# Substitutions in a minibinder against an addiction module antitoxin

The target is an addiction module antitoxin from Cyanobacteriota.

Target sequence: MIEVRFTLPFIRRLKSLTKRYRKIQSDIQPIIEQLQNGNLIGDQISGLDFPIFKVRAKNSDIPTGKSGGYRVIYQVVSPELILLLLIYAKSDQTDVSLDEIKDAIGKA

Starting binder sequence: PISRSAYRLLQSFLLFVIFHDPDGNDDPEFIREQFERAKEREGVDDEEFDELFDEALAYIKENEGDGDPDEIILLWMMSKARQ

In silico complex, binder last:
């Protein structure tokens, strides 16, 4: 089982989202479980020195499909450790910049 | 140093606070009860739990005003993991 750990930037984003989206726990928990099982879901983001992935999660609090869901950014630190770096709702933010990801890595 | 089981326990507690008490409004006794439930779930012994809980409370008090309690605890957990 791979250790999946939260980071300060991640929990700050998560706390903000839970105030608006009551079902976010049930929407993200499957992502965490997949990562713990070693399934590196989502797509790797190019242009970074570390293996960073972006994965989509549904947002059960809105009726729209994948385009209205969440995005989770995570780093594979080692074969046994994954850091959750950021989470955002597509409705709040179309994408995430490399600078934003680099900042989260430095704060992780 | 902190064990992997103890780290998971503390992280489960943080998740509970974030999802169920994001504004920090719950009764401290209710919060303690949830922390002890995570102890039993992760199989952390009582002595290790008591030491970690006391250390965490001391850290929160010493860093009061530097951020939300859950963020202060996460920073403390990260520092323990680096030892």
């Amino acid at each position: 089982m791979i250790e999946v750990r939260f980071t300060l930037p991640f929990i700050r984003r998560l706390k903000s989202l839970t105030k608006r989206y009551r079902k976010i726990q049930s929407d993200i928990q499957p992502i965490i479980e997949q990562l713990q099982n070693g399934n590196l879901i989502g797509d790797q983001i190019s242009g970074l020195d570390f293996p960073i992935f972006k994965v989509r999660a549904k947002n059960s609090d809105i009726p729209t499909g994948k385009s209205g869901g969440y995005r989770v950014i995570y780093q594979v630190v080692s074969p046994e450790l994954i850091l959750l770096l950021l989470i955002y709702a597509k409705s709040d933010q179309t994408d995430v910049s490399l600078d934003e990801i680099k900042d989260a890595i430095g704060k992780a | 140093p902190i064990s992997r089981s103890a780290y998971r326990l503390l992280q489960s507690f943080l998740l509970f606070v974030i999802f169920h008490d994001p504004d920090g409004n719950d009764d401290p006794e209710f919060i303690r009860e949830q922390f002890e439930r995570a102890k039993e779930r992760e199989g952390v012994d009582d002595e290790e739990f008591d030491e970690l809980f006391d250390e965490a409370l001391a850290y929160i008090k010493e860093n009061e005003g530097d951020g939300d309690p859950d963020e202060i605890i996460l920073l403390w957990m990260m520092s323990k993991a680096r030892q």

All structures and binding effects described here are computed predictions, and none has been measured.

## Candidate 1

The binder receives asparagine in place of Tyr7 and tyrosine in place of both Phe19 and Leu74, and ranks far worse than the starting design. Originally, Tyr7 lies against target Arg5, Phe19 against target Leu14, Ile24 and Gln25, and Leu74 against target Thr7, Leu8 and Ile11. The candidate cannot be placed reliably on the target, and no single substitution can be blamed. The starting sequence remains the working design.

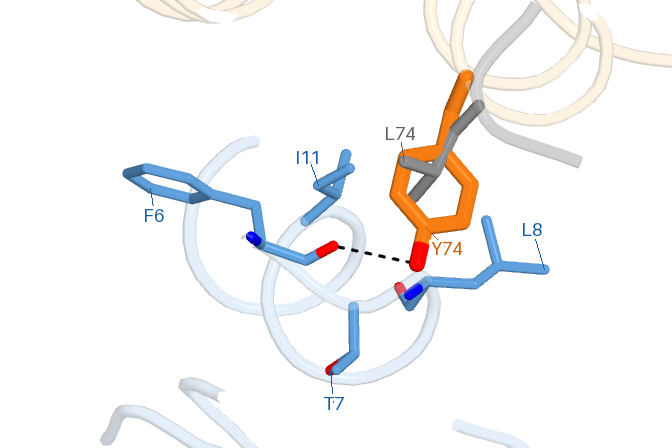
Tyrosine (orange) in place of binder Leu74 (gray), with target Phe6, Thr7, Leu8 and Ile11 (blue). Only one of the repeated predictions is pictured each time, with dashes for its possible hydrogen bonds; the text counts only contacts that most of the models share.

## Candidate 2

Histidine in place of binder Arg8 gives a predicted loss. The arginine, in helix 1, only grazes target Glu3, and the histidine makes no lasting contact. So small a difference in contacts does not readily explain the result. Arg8 stays.

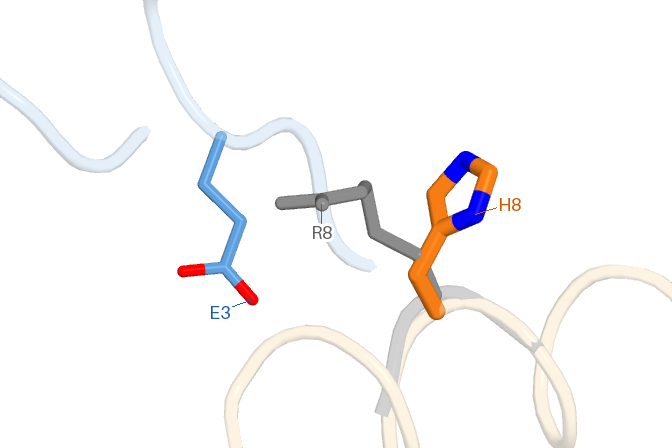
Histidine in place of binder Arg8, with target Glu3.

## Candidate 3

With asparagine in place of Gln11, the binder outperforms the working design in silico. The glutamine, in helix 1, hydrogen-bonds to the backbone of target Val4 and Phe6 and rests against Arg5 and Phe6. Asparagine keeps the Val4 bond and the Phe6 packing, while binder Tyr7 gains contact with target Glu3. An amide shorter by one methylene may let the helix sit more comfortably beside this target strand, even with a hydrogen bond lost. Asn11 is carried forward.

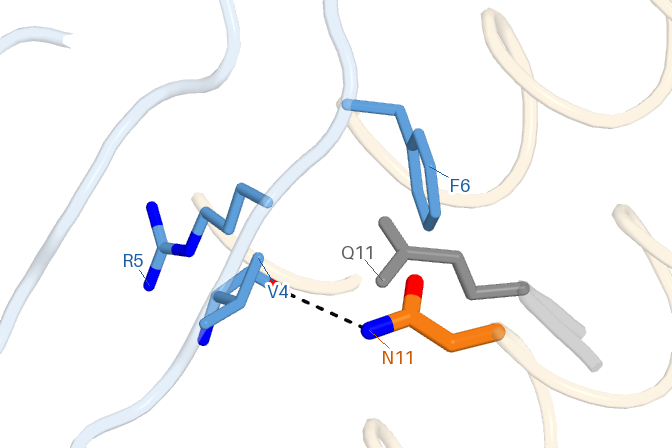
Asparagine in place of binder Gln11, with target Val4, Arg5 and Phe6.

## Candidate 4

Alanine in place of binder Asp68, tryptophan in place of Glu71, glutamine in place of Leu74 and phenylalanine in place of Met78 together produce a large predicted loss. Salt bridges from Asp68 to target Lys15 and from Glu71 to target Arg12 and Lys15 disappear, although the tryptophan leans on Lys15. Gln74 gives up the leucine's packing against target Phe6, Thr7, Leu8 and Ile11, Phe78 finds no stable partner, and the binder shifts. Lost charge pairing and lost nonpolar contact probably both contribute.

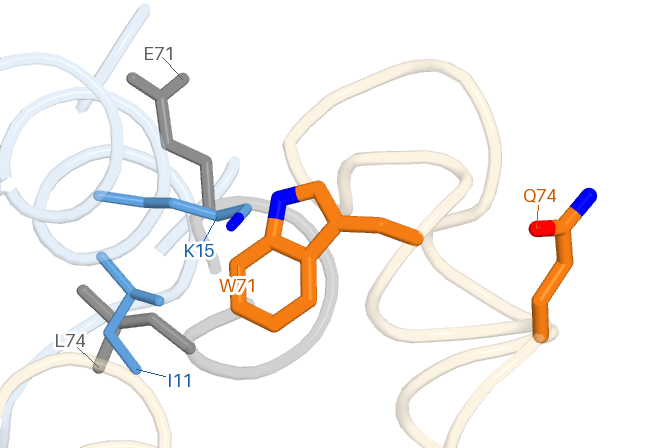
Tryptophan in place of binder Glu71 and glutamine in place of Leu74, with target Ile11 and Lys15 and the old binder overlaid on the new pose.

## Candidate 5

With aspartate in place of binder Glu71, predicted affinity is lower. Both acids, in helix 4, touch target Leu8 and pair with target Arg12, but aspartate loses the packing against Arg12 and the salt bridge to target Lys15. New contacts from binder Leu15 to target Ile32 and binder Ile18 to target Lys15 do not compensate. Because the charge is unchanged, reach appears to matter here, and Glu71 is retained.

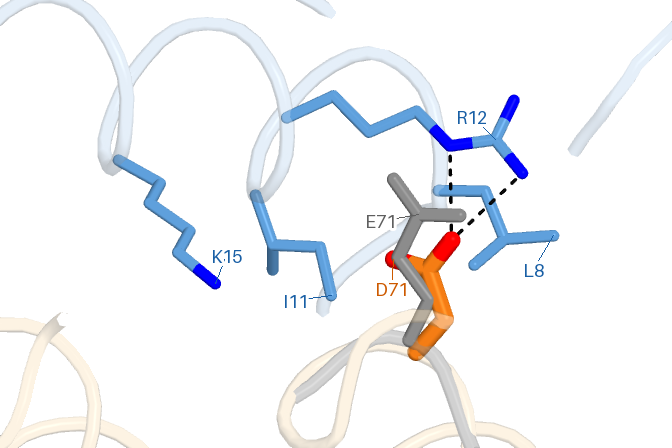
Aspartate in place of binder Glu71, with target Leu8, Ile11, Arg12 and Lys15.

## Candidate 6

The binder takes glutamine in place of Tyr7 and valine in place of both Ile18 and Leu75, for a predicted gain. Gln7 keeps contact with target Glu3 but leaves target Arg5, which binder Ala81 now meets. Val18 retains target Ile11 and Leu14 and adds Lys15, while Val75 drops a marginal contact with target Leu8. Binder Leu14 also reaches target Ile11. Smaller side chains may allow a closer fit, though their individual effects are unresolved. All three enter the working design.

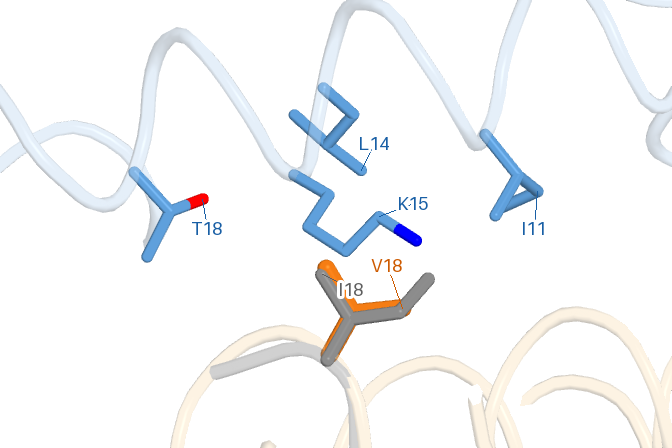
Valine in place of binder Ile18, with target Ile11, Leu14, Lys15 and Thr18.

## Candidate 7

Phenylalanine in place of binder Leu14 ranks far worse. The leucine, in helix 1, nestles against target Phe6 and Ile11, whereas the candidate has no dependable binding mode. Both residues are hydrophobic, which suggests that the larger, rigid ring does not fit the available space. The leucine is kept.

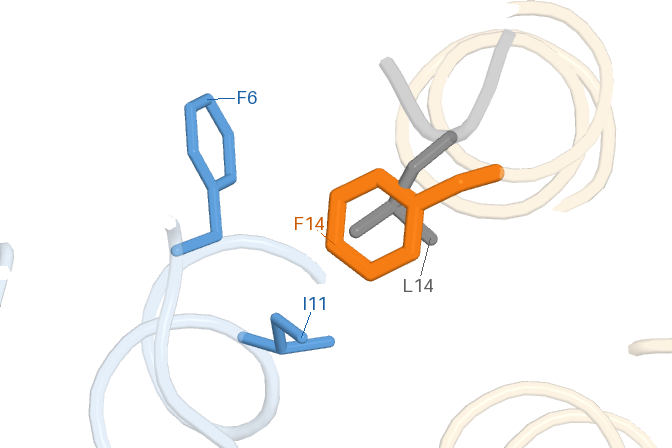
Phenylalanine in place of binder Leu14, with target Phe6 and Ile11.

## Candidate 8

A binder with lysine in place of Arg8, aspartate in place of Glu71 and glutamine in place of Met78 underperforms heavily in silico. Position 8 trades packing against target Gln36 for a glancing contact with target Met1. Asp71 keeps only the salt bridge to target Arg12, losing Leu8 and Lys15, and position 78 remains marginal. Aspartate is already unfavorable alone in candidate 5, and the other substitutions may add to its cost.

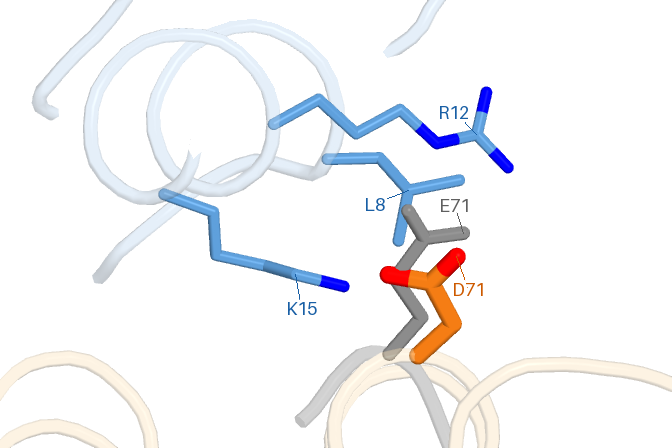
Aspartate in place of binder Glu71, with target Leu8, Arg12 and Lys15.

## Candidate 9

Glutamate in place of binder Gly65, leucine in place of Val75 and lysine in place of Ser79 leave predicted affinity about the same. Position 65 lies in a loop and the others in helix 4, and none engages the target consistently before or after. This probably explains why new charges are tolerated. The working design is unchanged.

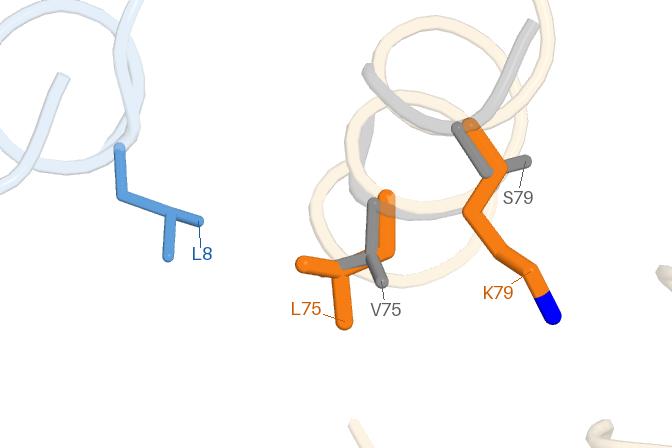
Leucine in place of binder Val75 and lysine in place of Ser79, with target Leu8.

## Candidate 10

Methionine in place of binder Leu74 brings a large predicted loss. The leucine, in helix 4, spans target Phe6, Thr7, Leu8 and Ile11, but methionine holds only Ile11. Binder Met78 picks up target Thr7, yet binder Asp68 loses its salt bridge to target Lys15, and binder Glu71 its packing against target Leu8 and Arg12. Hydrophobicity alone seems insufficient: leucine's branched shape may also help seat its neighbors.

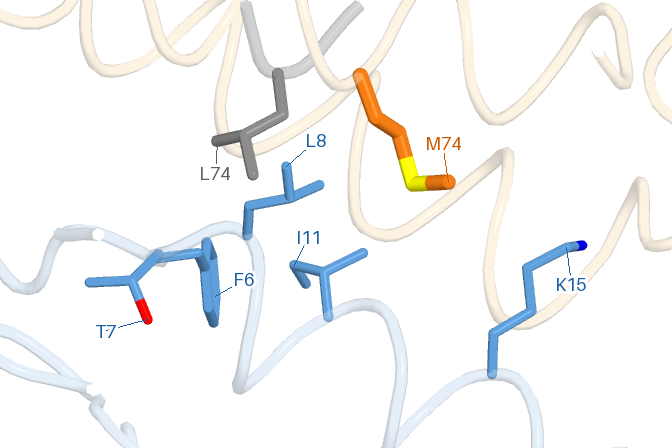
Methionine in place of binder Leu74, with target Phe6, Thr7, Leu8, Ile11 and Lys15.

## Candidate 11

With lysine in place of binder Arg4, glutamine in place of Glu71 and leucine in place of Met78, predicted affinity is much lower. Lys4 does not reproduce the arginine's salt bridge to target Glu80, and neutral Gln71 forfeits those to target Arg12 and Lys15. The binder moves, and its Asp68 also parts from target Lys15. Leu78 settles against target Phe6, Thr7 and Leu8, but this added packing apparently cannot replace the charge pairs.

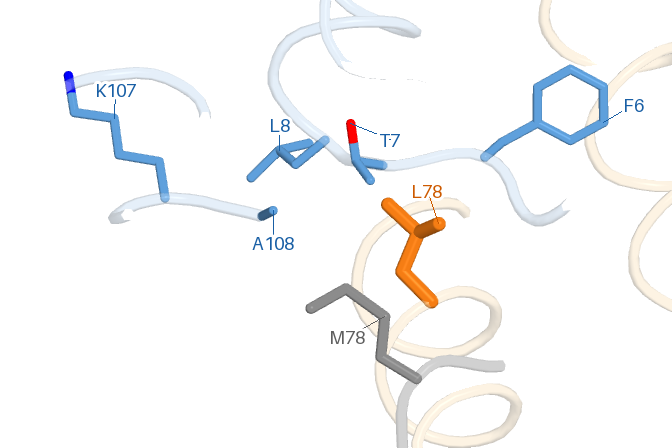
Leucine in place of binder Met78, with target Phe6, Thr7, Leu8, Lys107 and Ala108.

## Candidate 12

Isoleucine in place of binder Arg8, lysine in place of Glu71, valine in place of Leu74 and aspartate in place of Arg82 yield a candidate that ranks far worse. No reliable complex emerges, so only the old contacts offer clues. Lys71 would bring positive charge toward target Arg12 and Lys15, and Val74 might fall short of the nonpolar patch that leucine covers. Removing Arg8 from target Gln36 may also count, whereas Arg82 only skims target Ala108.

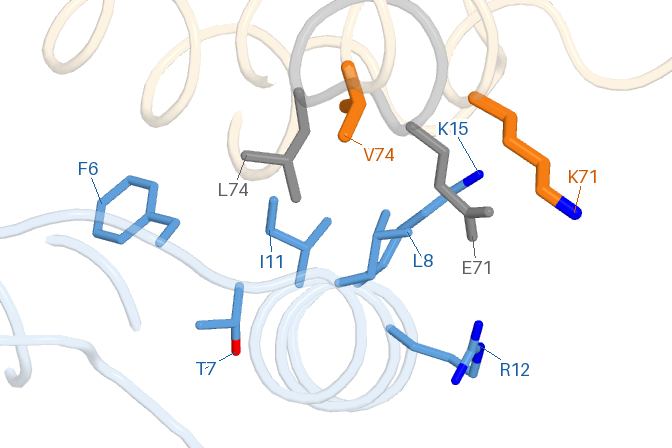
Valine in place of binder Leu74 and lysine in place of Glu71, with target Phe6, Leu8, Ile11, Arg12 and Lys15.

## Candidate 13

Given glutamine in place of Leu74, the binder underperforms in silico by a wide margin. Gln74 hydrogen-bonds to target Lys15 but abandons target Phe6, Thr7, Leu8 and Ile11. Binder Asn11 loses its bond to target Val4, binder Asp68 loses its salt bridge, and binder Arg82 approaches the like-charged target Arg5. A polar amide appears to be a poor exchange for leucine on this largely nonpolar surface.

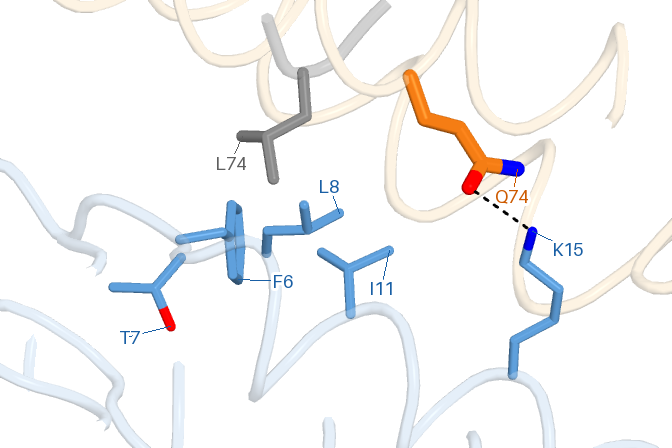
Glutamine in place of binder Leu74, with target Phe6, Thr7, Leu8, Ile11 and Lys15.

## Candidate 14

Alanine in place of binder Leu15, phenylalanine in place of His20, histidine in place of Asp68 and tyrosine in place of Leu74 give a large predicted loss. In the working design, Leu15 meets target Phe6 and Ile32, His20 brushes target Gln25, and Asp68 pairs with target Lys15. The candidate's placement is uncertain, as in candidate 1, which also carries Tyr74. That ring may be too bulky for the leucine's site, but neither candidate isolates it.

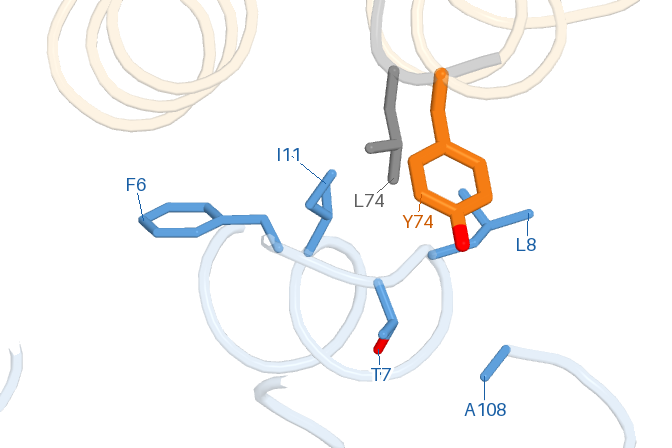
Tyrosine in place of binder Leu74, with target Phe6, Thr7, Leu8, Ile11 and Ala108.

## Candidate 15

With leucine in place of binder Ile31, lysine in place of Arg41, serine in place of Phe49 and glutamine in place of Met78, predicted affinity is higher. Unlike the arginine, Lys41 in helix 2 lies against target Gln29 and forms a salt bridge with target Glu33. Where methionine only grazes the target's C-terminus, Gln78 hydrogen-bonds to the backbone of Lys107 and rests on Ala108. Positions 31 and 49 stay off the interface, and binder Val18 loses target Ile11. The new polar contacts plausibly explain the gain, although neither is tested alone. All four substitutions are carried forward.

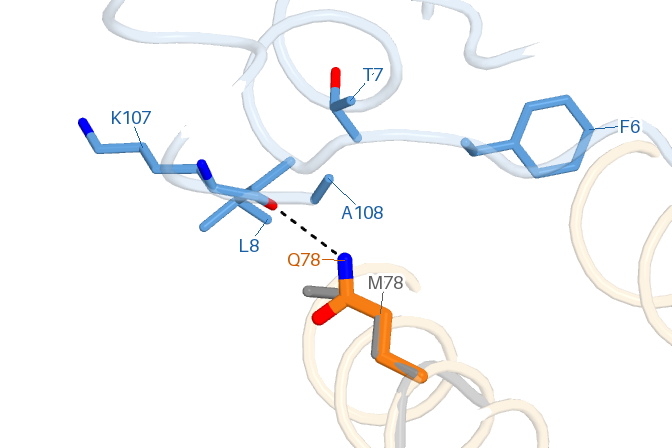
Glutamine in place of binder Met78, with target Phe6, Thr7, Leu8, Lys107 and Ala108.

## Candidate 16

The binder receives lysine in place of Arg4, valine in place of Asn11, histidine in place of Val18 and phenylalanine in place of Leu74, and ranks far worse. It has no well-defined position on the target. Valine cannot supply Asn11's side-chain hydrogen bonds to target Val4 and Gln36, and lysine may not preserve Arg4's links to target Met1 and Glu80. Rings at positions 18 and 74 could also crowd the target helix bearing Ile11 and Leu14.

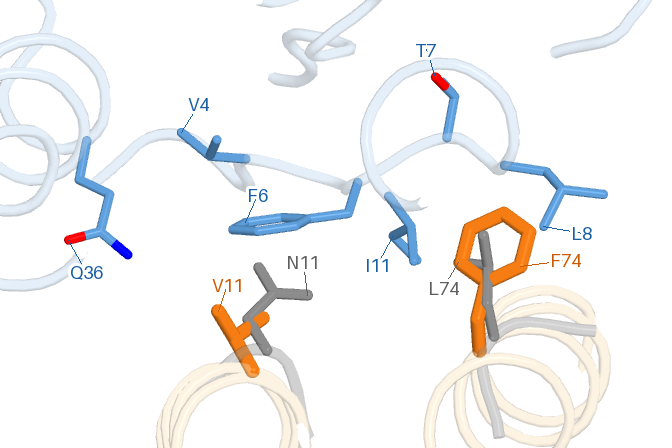
Phenylalanine in place of binder Leu74 and valine in place of Asn11, with target Val4, Phe6, Leu8, Ile11 and Gln36.

## Candidate 17

Tyrosine in place of binder Arg8, valine in place of Phe19 and lysine in place of Glu42 make predicted affinity much lower. Tyr8 keeps target Gln36 but loses Met1, and Val19 keeps target Gln25 but loses the hydrophobic Leu14 and Ile24. Position 42 has no stable contact either way, yet neighboring Lys41 loses its salt bridge to target Glu33. Binder Asn11 and Leu15 also release target Gln36 and Ile32, respectively. Removing the Phe19 ring is a plausible but unproven contributor.

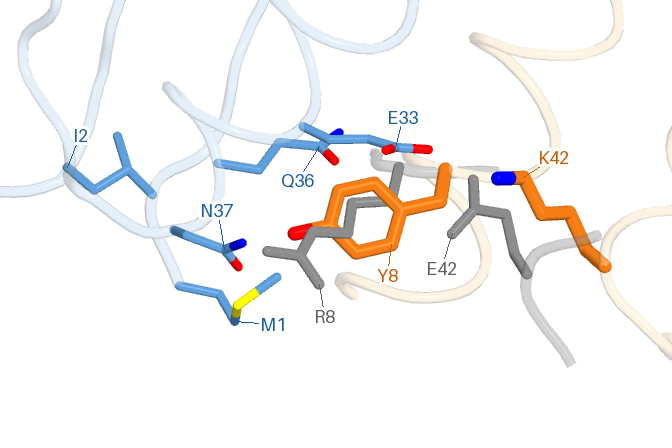
Tyrosine in place of binder Arg8 and lysine in place of Glu42, with target Met1, Ile2, Glu33, Gln36 and Asn37.

## Candidate 18

A binder with lysine in place of Asn11, proline in place of Lys41 and isoleucine in place of both Val18 and Leu74 strongly underperforms in silico. Positions 11 and 41 disengage, Ile74 retains only target Ile11, and the pose changes. Ile18 now meets target Phe6 and Leu14, and binder Gln78 bonds to the Phe6 backbone. These contacts apparently do not offset the losses, and proline may also disturb helix 2.

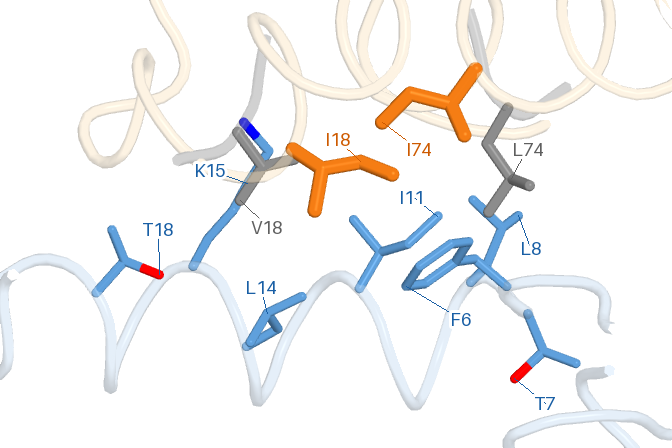
Isoleucine in place of binder Val18 and Leu74, with target Phe6, Leu8, Ile11, Leu14 and Lys15.

## Candidate 19

Alanine in place of binder Glu29 ranks about level with the working design. Neither side chain at this helix 2 position makes a lasting target contact, and binder Gln78 loses its packing against target Ala108 at no evident cost. The substitution is not adopted.

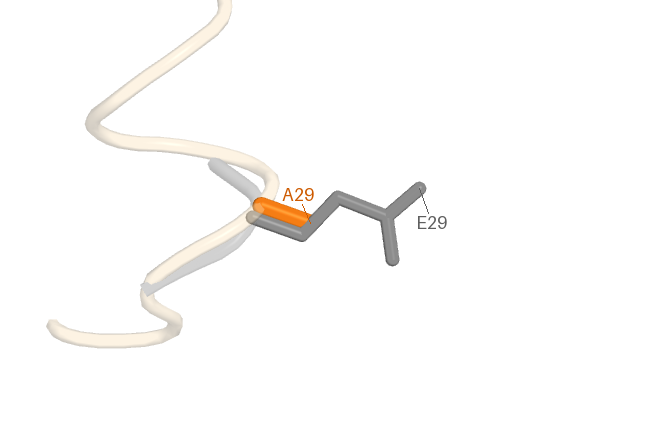
Alanine in place of binder Glu29, with no target residue near enough to draw.

## The final design and what the target favors

Candidate 15 is the best design overall, ranking far better than the start with a confidently predicted interface. It combines Asn11 from candidate 3 and Gln7, Val18 and Val75 from candidate 6 with its own Leu31, Lys41, Ser49 and Gln78.

Final binder sequence: PISRSAQRLLNSFLLFVVFHDPDGNDDPEFLREQFERAKEKEGVDDEESDELFDEALAYIKENEGDGDPDEIILVWMQSKARQ

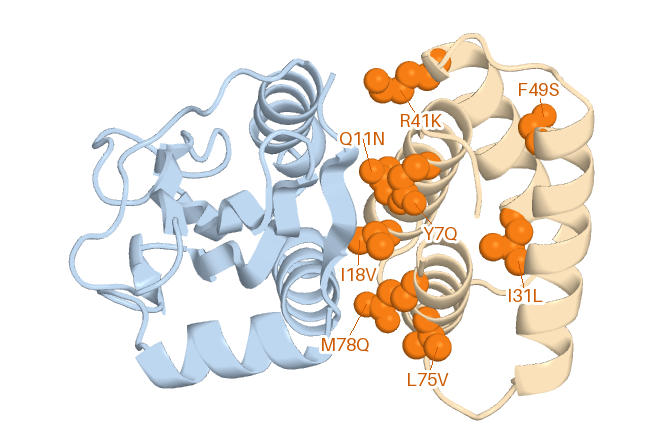
The final complex, with the target in pale blue, the binder in pale orange and side chains that differ from the start as orange spheres.

The predictions favor closely fitted nonpolar side chains over target Phe6, Leu8, Ile11 and Leu14. Leucine is preferred at binder position 74, where methionine and glutamine each cause a large predicted loss, and at position 14, where phenylalanine does the same. Binder Leu15, Val18 and Phe19 extend this surface toward target Ile24 and Ile32, although they are changed only in combinations.

Around this core, the predictions favor complementary charges with enough reach. Binder Asp68, Asp70 and Glu71 pair with target Lys15, and Glu71 also with Arg12, where glutamate ranks better than aspartate. Binder Arg4, Asp23 and Lys41 pair with target Glu80, Lys19 and Glu33, respectively. Amides suit the target's accessible backbone: binder Asn11 at target Val4 and, with less direct support, binder Gln78 at target Lys107. Arginine ranks better than histidine at binder position 8.

The changes to avoid, on these predictions, are added bulk or polarity at the core leucines and any shortening of Glu71. Combinations that remove or reverse that acid's charge, shrink binder Leu15 or Phe19, or discard the amide of binder Asn11 also rank far worse.